# Reading a minibinder interface through its mutations

The target is a STAS/SEC14 domain-containing protein from Hymenobacteraceae.

Target sequence: MVLFLPAMLLYHNSILKLEYDPSTDILEMTWPDLTIGHLSEVKQALQTMVETVRDYDIKKLLVDGTKASITIPDQDHTELDLKLAKDFTSTRLQKIARIESTDFKREFKAEKNRHTIHQNLNIPFLMQNFPDRTSALNWLNEAF

Starting binder: SMEELKKRMEELKAKFTKLKILLAEVLAALFNGEDLEENRKKYKEYFKQLEEILAQMEEVEAKL

Co-folded model of the target and the binder:
């Protein structure tokens, strides 16, 4: 008899859904909208994501960046991404793959934030942006 | 013309994509400890070029 390990829903609220595939060790989430009115709740949800990665010893994160609306000031967005990256340094996370949007300004901001992370932190994981889900998953599943 | 501006935008998008790929390669090399001094220089240069491309894209977009 072959045991099939289904994907697990580890966390779900109005902001964030965390789906884990134990066969690949990939946690998947969709990046939330970042608006002034909800930023505090987003920060708390992202903190829960970090705790989930730590508690389940998750090594690979897939972020669907295709749909999020980002209307907060650039500095607040940068600080949120820096905090998240810093918090992940306390886990055993190895790779973060982000699926890109079609908005070139959004994608430049993503590269700028990745630059700021590398300038300010010594992170023990790789971060990379991809044009589609298939390329992101292929990279996450590559052997080290 | 509007057609010339659209063509310029597509050229700028192609350059933006190429620079993102180069930056990803440099970051992977830095993560693996490969040629650190050279790759730090490449990162700074490619990121500067990316900033310049974005500025040109914004100029073209304002005219469209």
């Amino acid at each position: 008899m072959v045991l099939f390990l289904p994907a697990m829903l580890l966390y779900h609220n109005s902001i964030l859904k965390l789906e884990y595939d134990p066969s690949t060790d990939i946690l998947e989430m969709t990046w939330p909208d970042l608006t002034i009115g909800h930023l505090s709740e987003v920060k708390q949800a992202l903190q829960t994501m970090v705790e989930t990665v730590r508690d389940y010893d998750i090594k690979k994160l897939l972020v669907d960046g295709t749909k999020a609306s980002i209307t907060i000031p650039d500095q607040d967005h940068t600080e949120l991404d820096l905090k998240l990256a810093k918090d992940f340094t306390s886990t055993r996370l190895q790779k973060i793959a982000r699926i890109e949007s079609t908005d070139f300004k959004r994608e430049f901001k993503a590269e700028k934030n990745r630059h700021t992370i590398h300038q300010n932190l010594n992170i023990p994981f790789l971060m990379q942006n991809f044009p589609d889900r298939t390329s992101a998953l292929n990279w996450l599943n590559e052997a080290f | 013309s509007m057609e010339e501006l659209k063509k310029r935008m597509e050229e700028l998008k192609a350059k933006f994509t190429k620079l993102k790929i180069l930056l990803a390669e440099v970051l992977a090399a830095l993560f693996n400890g490969e040629d650190l001094e050279e790759n730090r220089k490449k990162y700074k240069e490619y990121f500067k070029q990316l900033e310049e491309i974005l500025a040109q894209m914004e100029e073209v977009e304002a005219k469209l």

All structures and binding outcomes here are computational predictions, and none has been measured.

## Design 1

Q: What does Lys20Asn, in the binder's first helix, do?

A: It is predicted to weaken binding, so the start remains the running best. Lys20 forms a salt bridge with target Glu100 and rests against Glu111. Short, neutral asparagine probably cannot do the same, though this variant cannot be placed reliably.

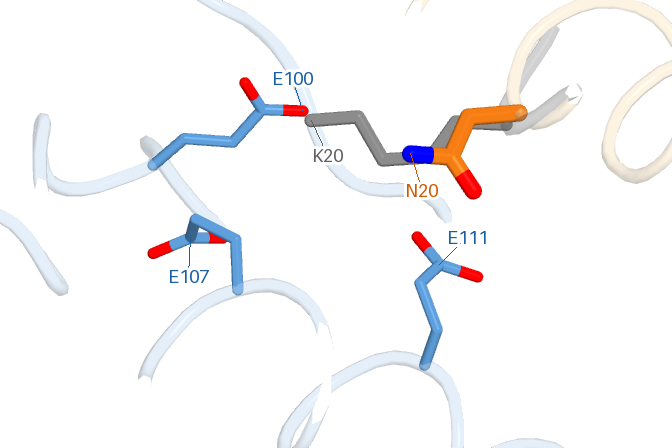
Lys20Asn overlaid on the earlier pose near Glu100, Glu107 and Glu111, with the old side chain gray, the new orange and target residues blue. Dashes in these pictures mark polar contacts in a single prediction; some don't hold up in repeat predictions, and the text doesn't count them.

## Design 2

Q: How does Tyr43Gln/Phe47Val, in the second helix, fare?

A: Predicted affinity is lower, and the pair is dropped. Both original rings lie against target His115, with Tyr43 hydrogen-bonding to it and Phe47 also touching Lys112. Lost aromatic packing may be responsible, but the new pose is uncertain and neither mutation is isolated.

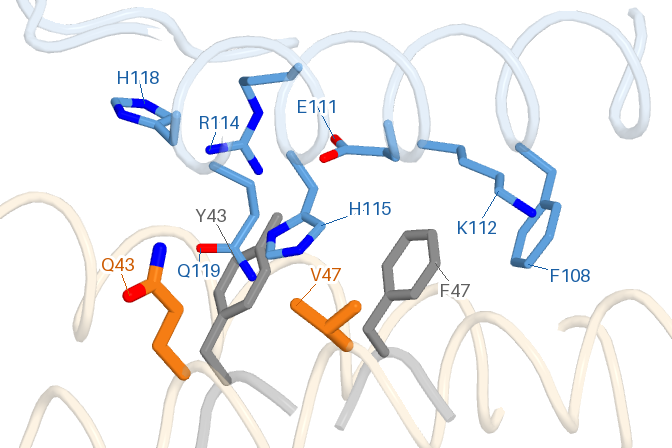
Tyr43Gln/Phe47Val with target residues including Lys112 and His115.

## Design 3

Q: What about Tyr43Phe/Glu61Lys?

A: The combination is predicted to be deleterious and is set aside. It removes the hydroxyl that bonds to target His115 and reverses the charge paired with target Lys105. Either could matter, and no dependable pose emerges.

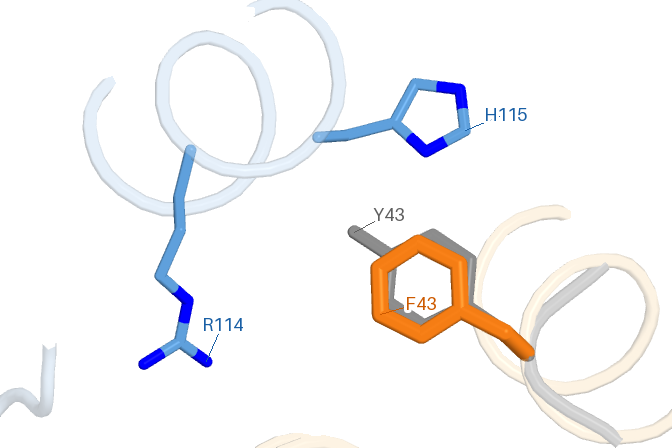
Tyr43Phe overlaid on the earlier pose beside target Arg114 and His115.

## Design 4

Q: What follows from Glu61Phe, near the end of the second helix?

A: Predicted affinity falls, so Glu61 stays. It touches target Phe104 and pairs with Lys105. A ring presumably cannot make up for the salt bridge, although its placement is unresolved.

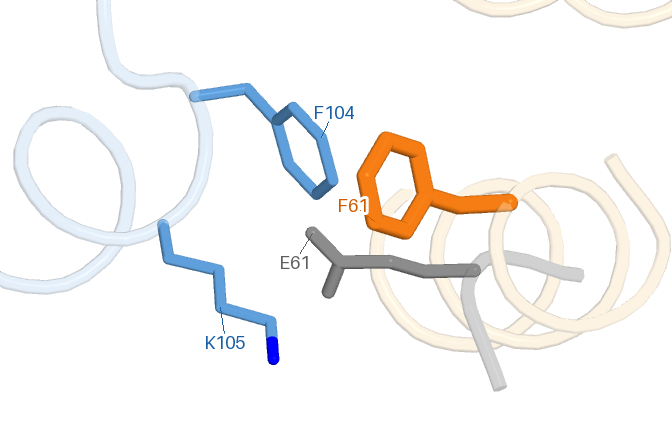
Glu61Phe with target Phe104 and Lys105.

## Design 5

Q: How does exchanging rings through Phe47His turn out?

A: It is predicted to be damaging and is not kept. Phe47 lies against target Lys112 and His115. Smaller, more polar histidine may cover them less well, but there is no trustworthy pose to check.

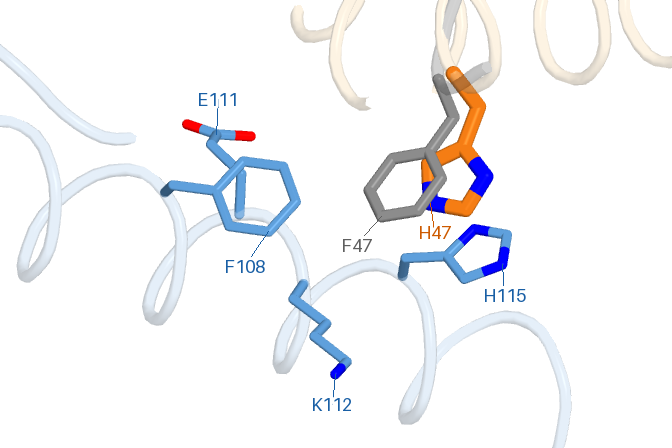
Phe47His overlaid on the earlier pose among target Phe108, Glu111, Lys112 and His115.

## Design 6

Q: Back on the first helix, what does Phe31Arg do?

A: It is predicted to weaken binding, leaving the start in place. Phe31 covers target Pro124, Phe125 and Leu126, where a loop meets a strand. The variant's pose is uncertain, but a charge probably suits this nonpolar patch poorly.

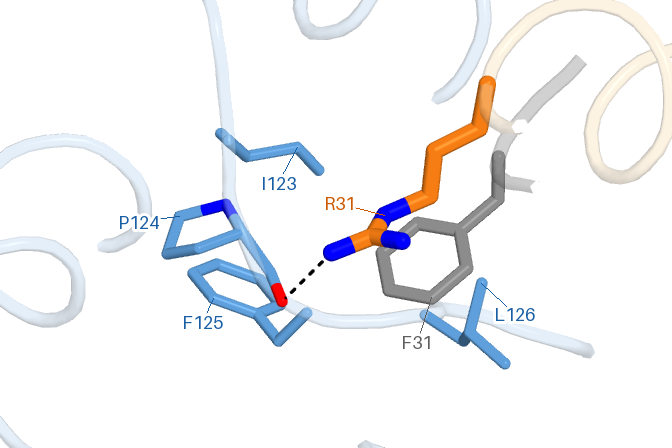
Phe31Arg with target Ile123, Pro124, Phe125 and Leu126.

## Design 7

Q: What happens with Ala24Asp, on the same helix?

A: It is predicted to be strongly beneficial and becomes the running best. Alanine touches only target Gln128. Aspartate keeps that contact and adds a salt bridge to Arg114, the likely source of the gain. Binder Lys20 also gains a hydrogen bond to the backbone of target Asn129.

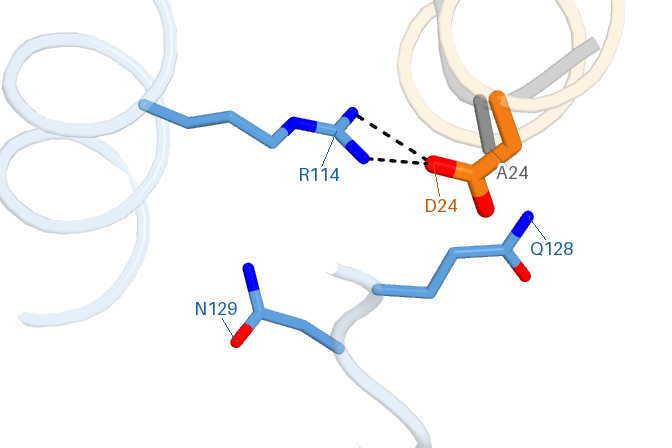
Ala24Asp with target Arg114, Gln128 and Asn129.

## Design 8

Q: How does Asp24Ser/Lys44Glu, one mutation per helix, compare?

A: Predicted affinity is higher, and both mutations carry forward. Ser24 replaces the salt bridge with hydrogen bonds to target Arg114 and Gln128. Lys44 has no steady partner, whereas Glu44 hydrogen-bonds to target His115 and Gln119. Binder Phe47 also gains packing. This comparison cannot divide the credit.

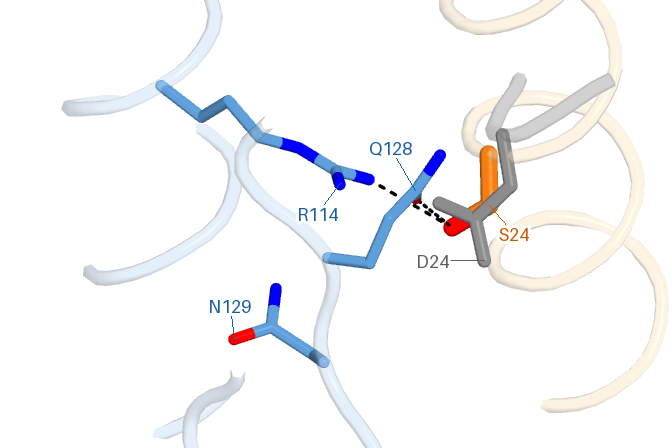
Asp24Ser with target Arg114, Gln128 and Asn129.

## Design 9

Q: What is the effect of Phe31Val?

A: It is predicted to be highly damaging, so Phe31 stays. Valine still touches target Leu126 but loses Pro124 and Phe125. Being hydrophobic is apparently not enough, as the side chain must also span the patch.

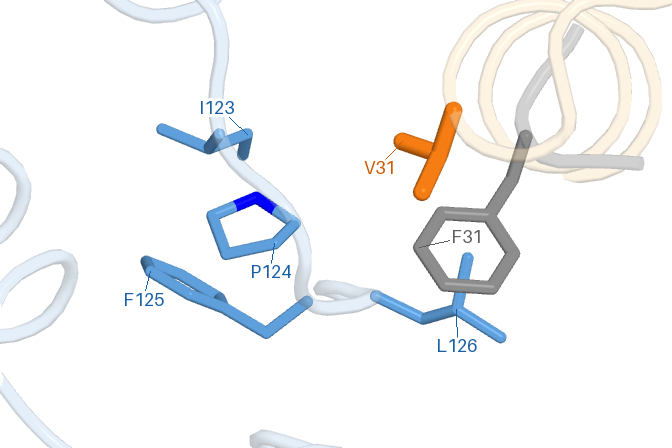
Phe31Val with target Ile123, Pro124, Phe125 and Leu126.

## Design 10

Q: Where does Glu44Ala lead?

A: Predicted affinity is much lower, and Glu44 is retained. Alanine gives up the hydrogen bonds to target His115 and Gln119, while binder Ser24 loses its bonds to target Gln128. This single mutation suggests that the glutamate is an important polar anchor.

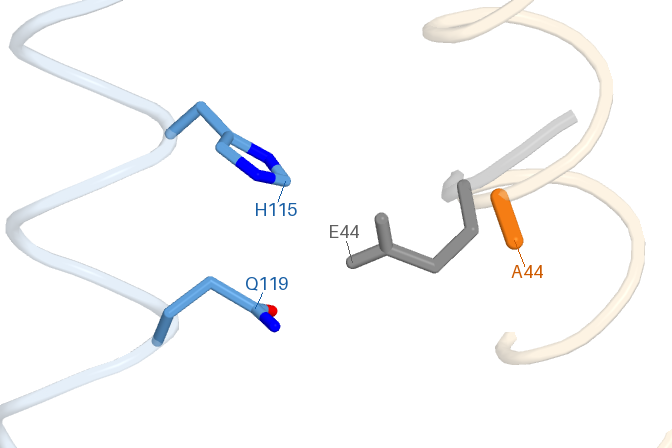
Glu44Ala with target His115 and Gln119.

## Design 11

Q: What comes of Ser24Glu/Phe31Tyr?

A: The pair is predicted to be neutral, leaving the running best unchanged. Glu24 forms a salt bridge with target Arg114 and bonds to the Asn129 backbone, but approaches negatively charged Glu111. Tyr31 keeps target Phe125 and Leu126 while losing Pro124. Gains and losses may cancel.

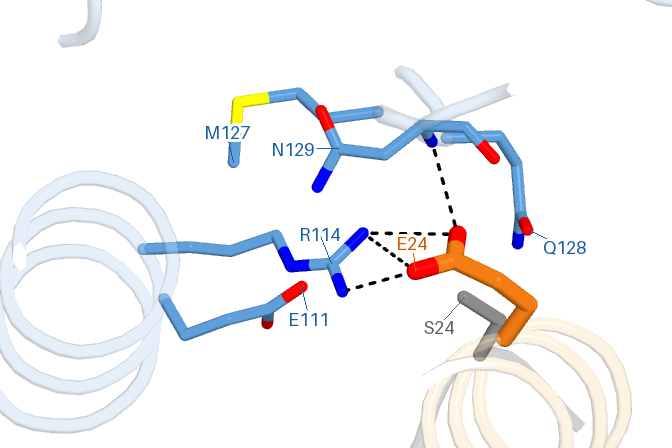
Ser24Glu with target residues including Glu111, Arg114, Gln128 and Asn129.

## Design 12

Q: How does the binder respond to Lys20Gly?

A: The mutation is predicted to weaken binding greatly and is discarded. Glycine loses the salt bridge to target Glu100 and only grazes Glu111 and Arg114. It may also loosen the helix, but together with the asparagine result, this points to a need for lysine's reach and charge.

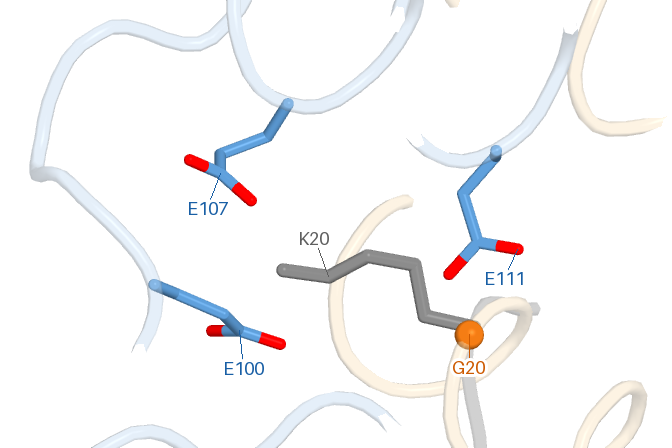
Lys20Gly with target Glu100, Glu107 and Glu111.

## Design 13

Q: What does Leu54Ala, in the second helix, do?

A: It is predicted to be advantageous and joins the running best. Leucine contacts target Phe104 and Phe108. Alanine keeps only Phe108, while binder Glu58 now meets Phe104. Less bulk may let the helix settle differently, though the contacts do not clearly explain the gain.

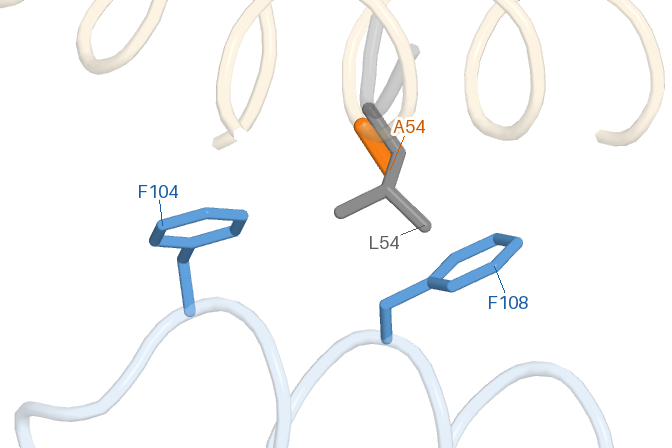
Leu54Ala with target Phe104 and Phe108.

## Design 14

Q: And Leu23Ile, in the first helix?

A: It is predicted to be tolerated, without gain, and is not adopted. Both isomers merely brush target Glu111 and Arg114, which may explain the indifference, even though binder Ser24 loses its bond to Arg114.

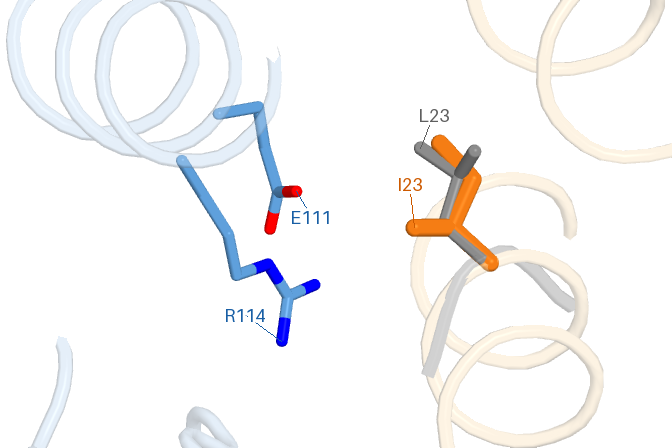
Leu23Ile with target Glu111 and Arg114.

## Design 15

Q: What results from shortening an acid with Glu61Asp?

A: Predicted affinity is about the same, so Glu61 remains. Aspartate preserves both the contact with target Phe104 and the salt bridge to Lys105. Charge seems to matter more here than length.

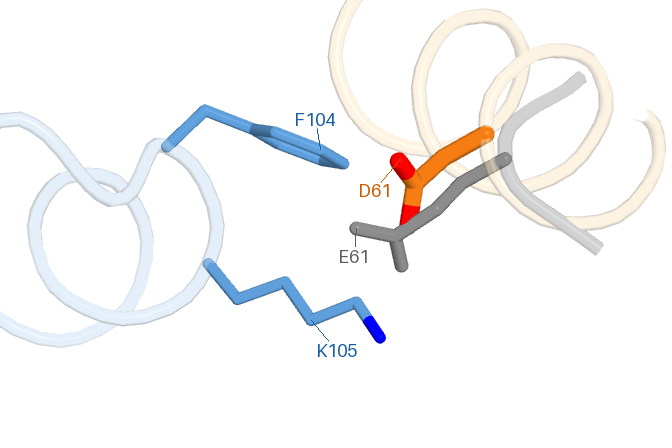
Glu61Asp with target Phe104 and Lys105.

## Design 16

Q: One helical turn away, how does Met57Ser fare?

A: It is predicted to be deleterious and is dropped. Serine still touches target Phe104, but probably offers the ring less nonpolar surface than methionine. Binder Ser24 and Glu44 also lose hydrogen bonds to target Gln128 and His115, respectively.

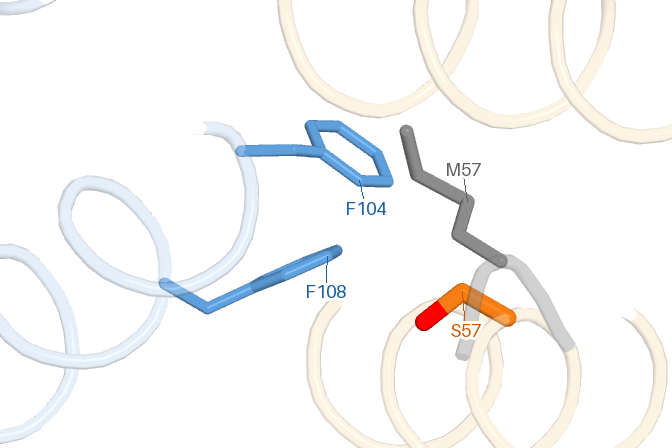
Met57Ser with target Phe104 and Phe108.

## Design 17

Q: What about Ser24Asn/Glu51Phe, spanning both helices?

A: Together they are predicted to be neutral, and neither is kept. Asn24 maintains the hydrogen bonds to target Arg114 and Gln128 and adds one to the Asn129 backbone. Phe51 lies against target Phe108, as glutamate does. The main partners persist, perhaps explaining the similar outcome.

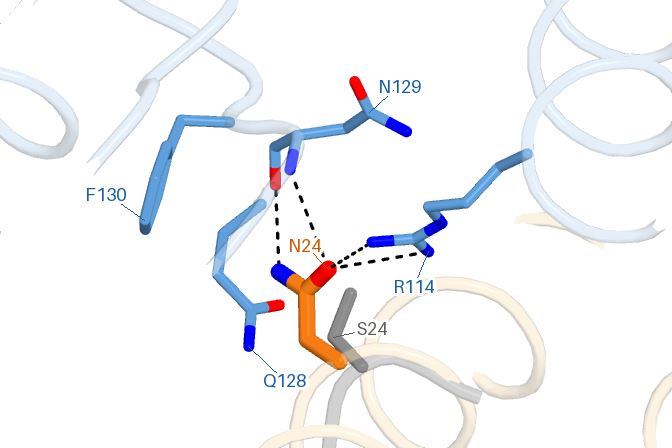
Ser24Asn with target Arg114, Gln128, Asn129 and Phe130.

## Design 18

Q: How does Leu23Phe/Glu58Gln compare with the running best?

A: Predicted affinity is far lower, and the pair is rejected. Phe23 presses against target Arg114, which loses its bond to binder Ser24. Gln58 scarcely reaches target Phe104, whereas Glu58 contacts both Phe104 and Lys105. Crowding or lost charge could be responsible. The missing Ser24 bond alone seems insufficient, since Leu23Ile loses it too.

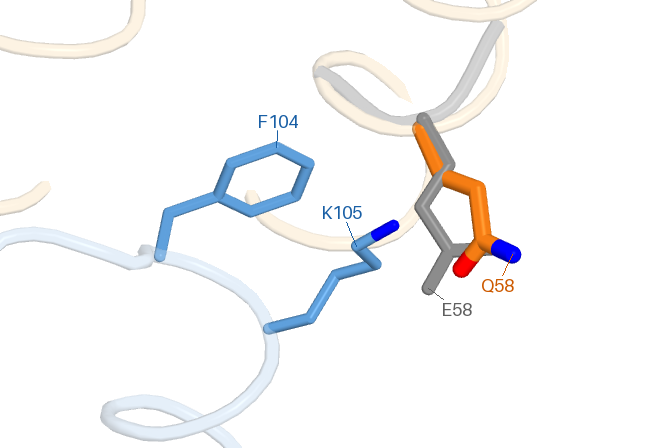
Glu58Gln with target Phe104 and Lys105.

## What the target wants

The overall best is design 13, which carries Ala24Ser/Lys44Glu/Leu54Ala relative to the start. Its interface is confidently modelled, and its predicted affinity is much higher.

Final binder: SMEELKKRMEELKAKFTKLKILLSEVLAALFNGEDLEENRKKYEEYFKQLEEIAAQMEEVEAKL

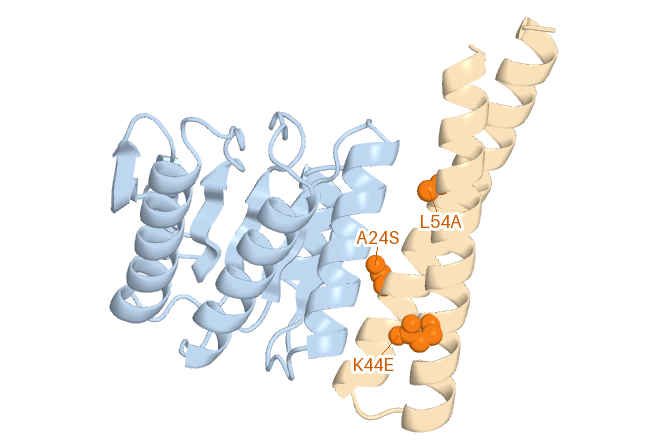
The final complex, with the target pale blue, the binder pale orange and side chains that differ from the start as orange spheres.

On the binder's first helix, the predictions favor lysine at 20 for target Glu100, an acidic or neutral hydrogen-bonding side chain at 24 for target Arg114 and Gln128, and an aromatic ring at 31 across target Pro124 to Leu126.

On the second helix, they favor glutamate at 44 for target His115 and Gln119, with phenylalanine at 47 alongside. Tyr43 is retained, though never tested alone. Around target Phe104, Lys105 and Phe108, they favor small alanine at 54, nonpolar methionine at 57 and an acid at 61.

They argue against shortening Lys20 or Met57, placing a small or charged residue at 31, removing the acids at 44 or 61, and combining bulk at 23 with loss of the charge at 58.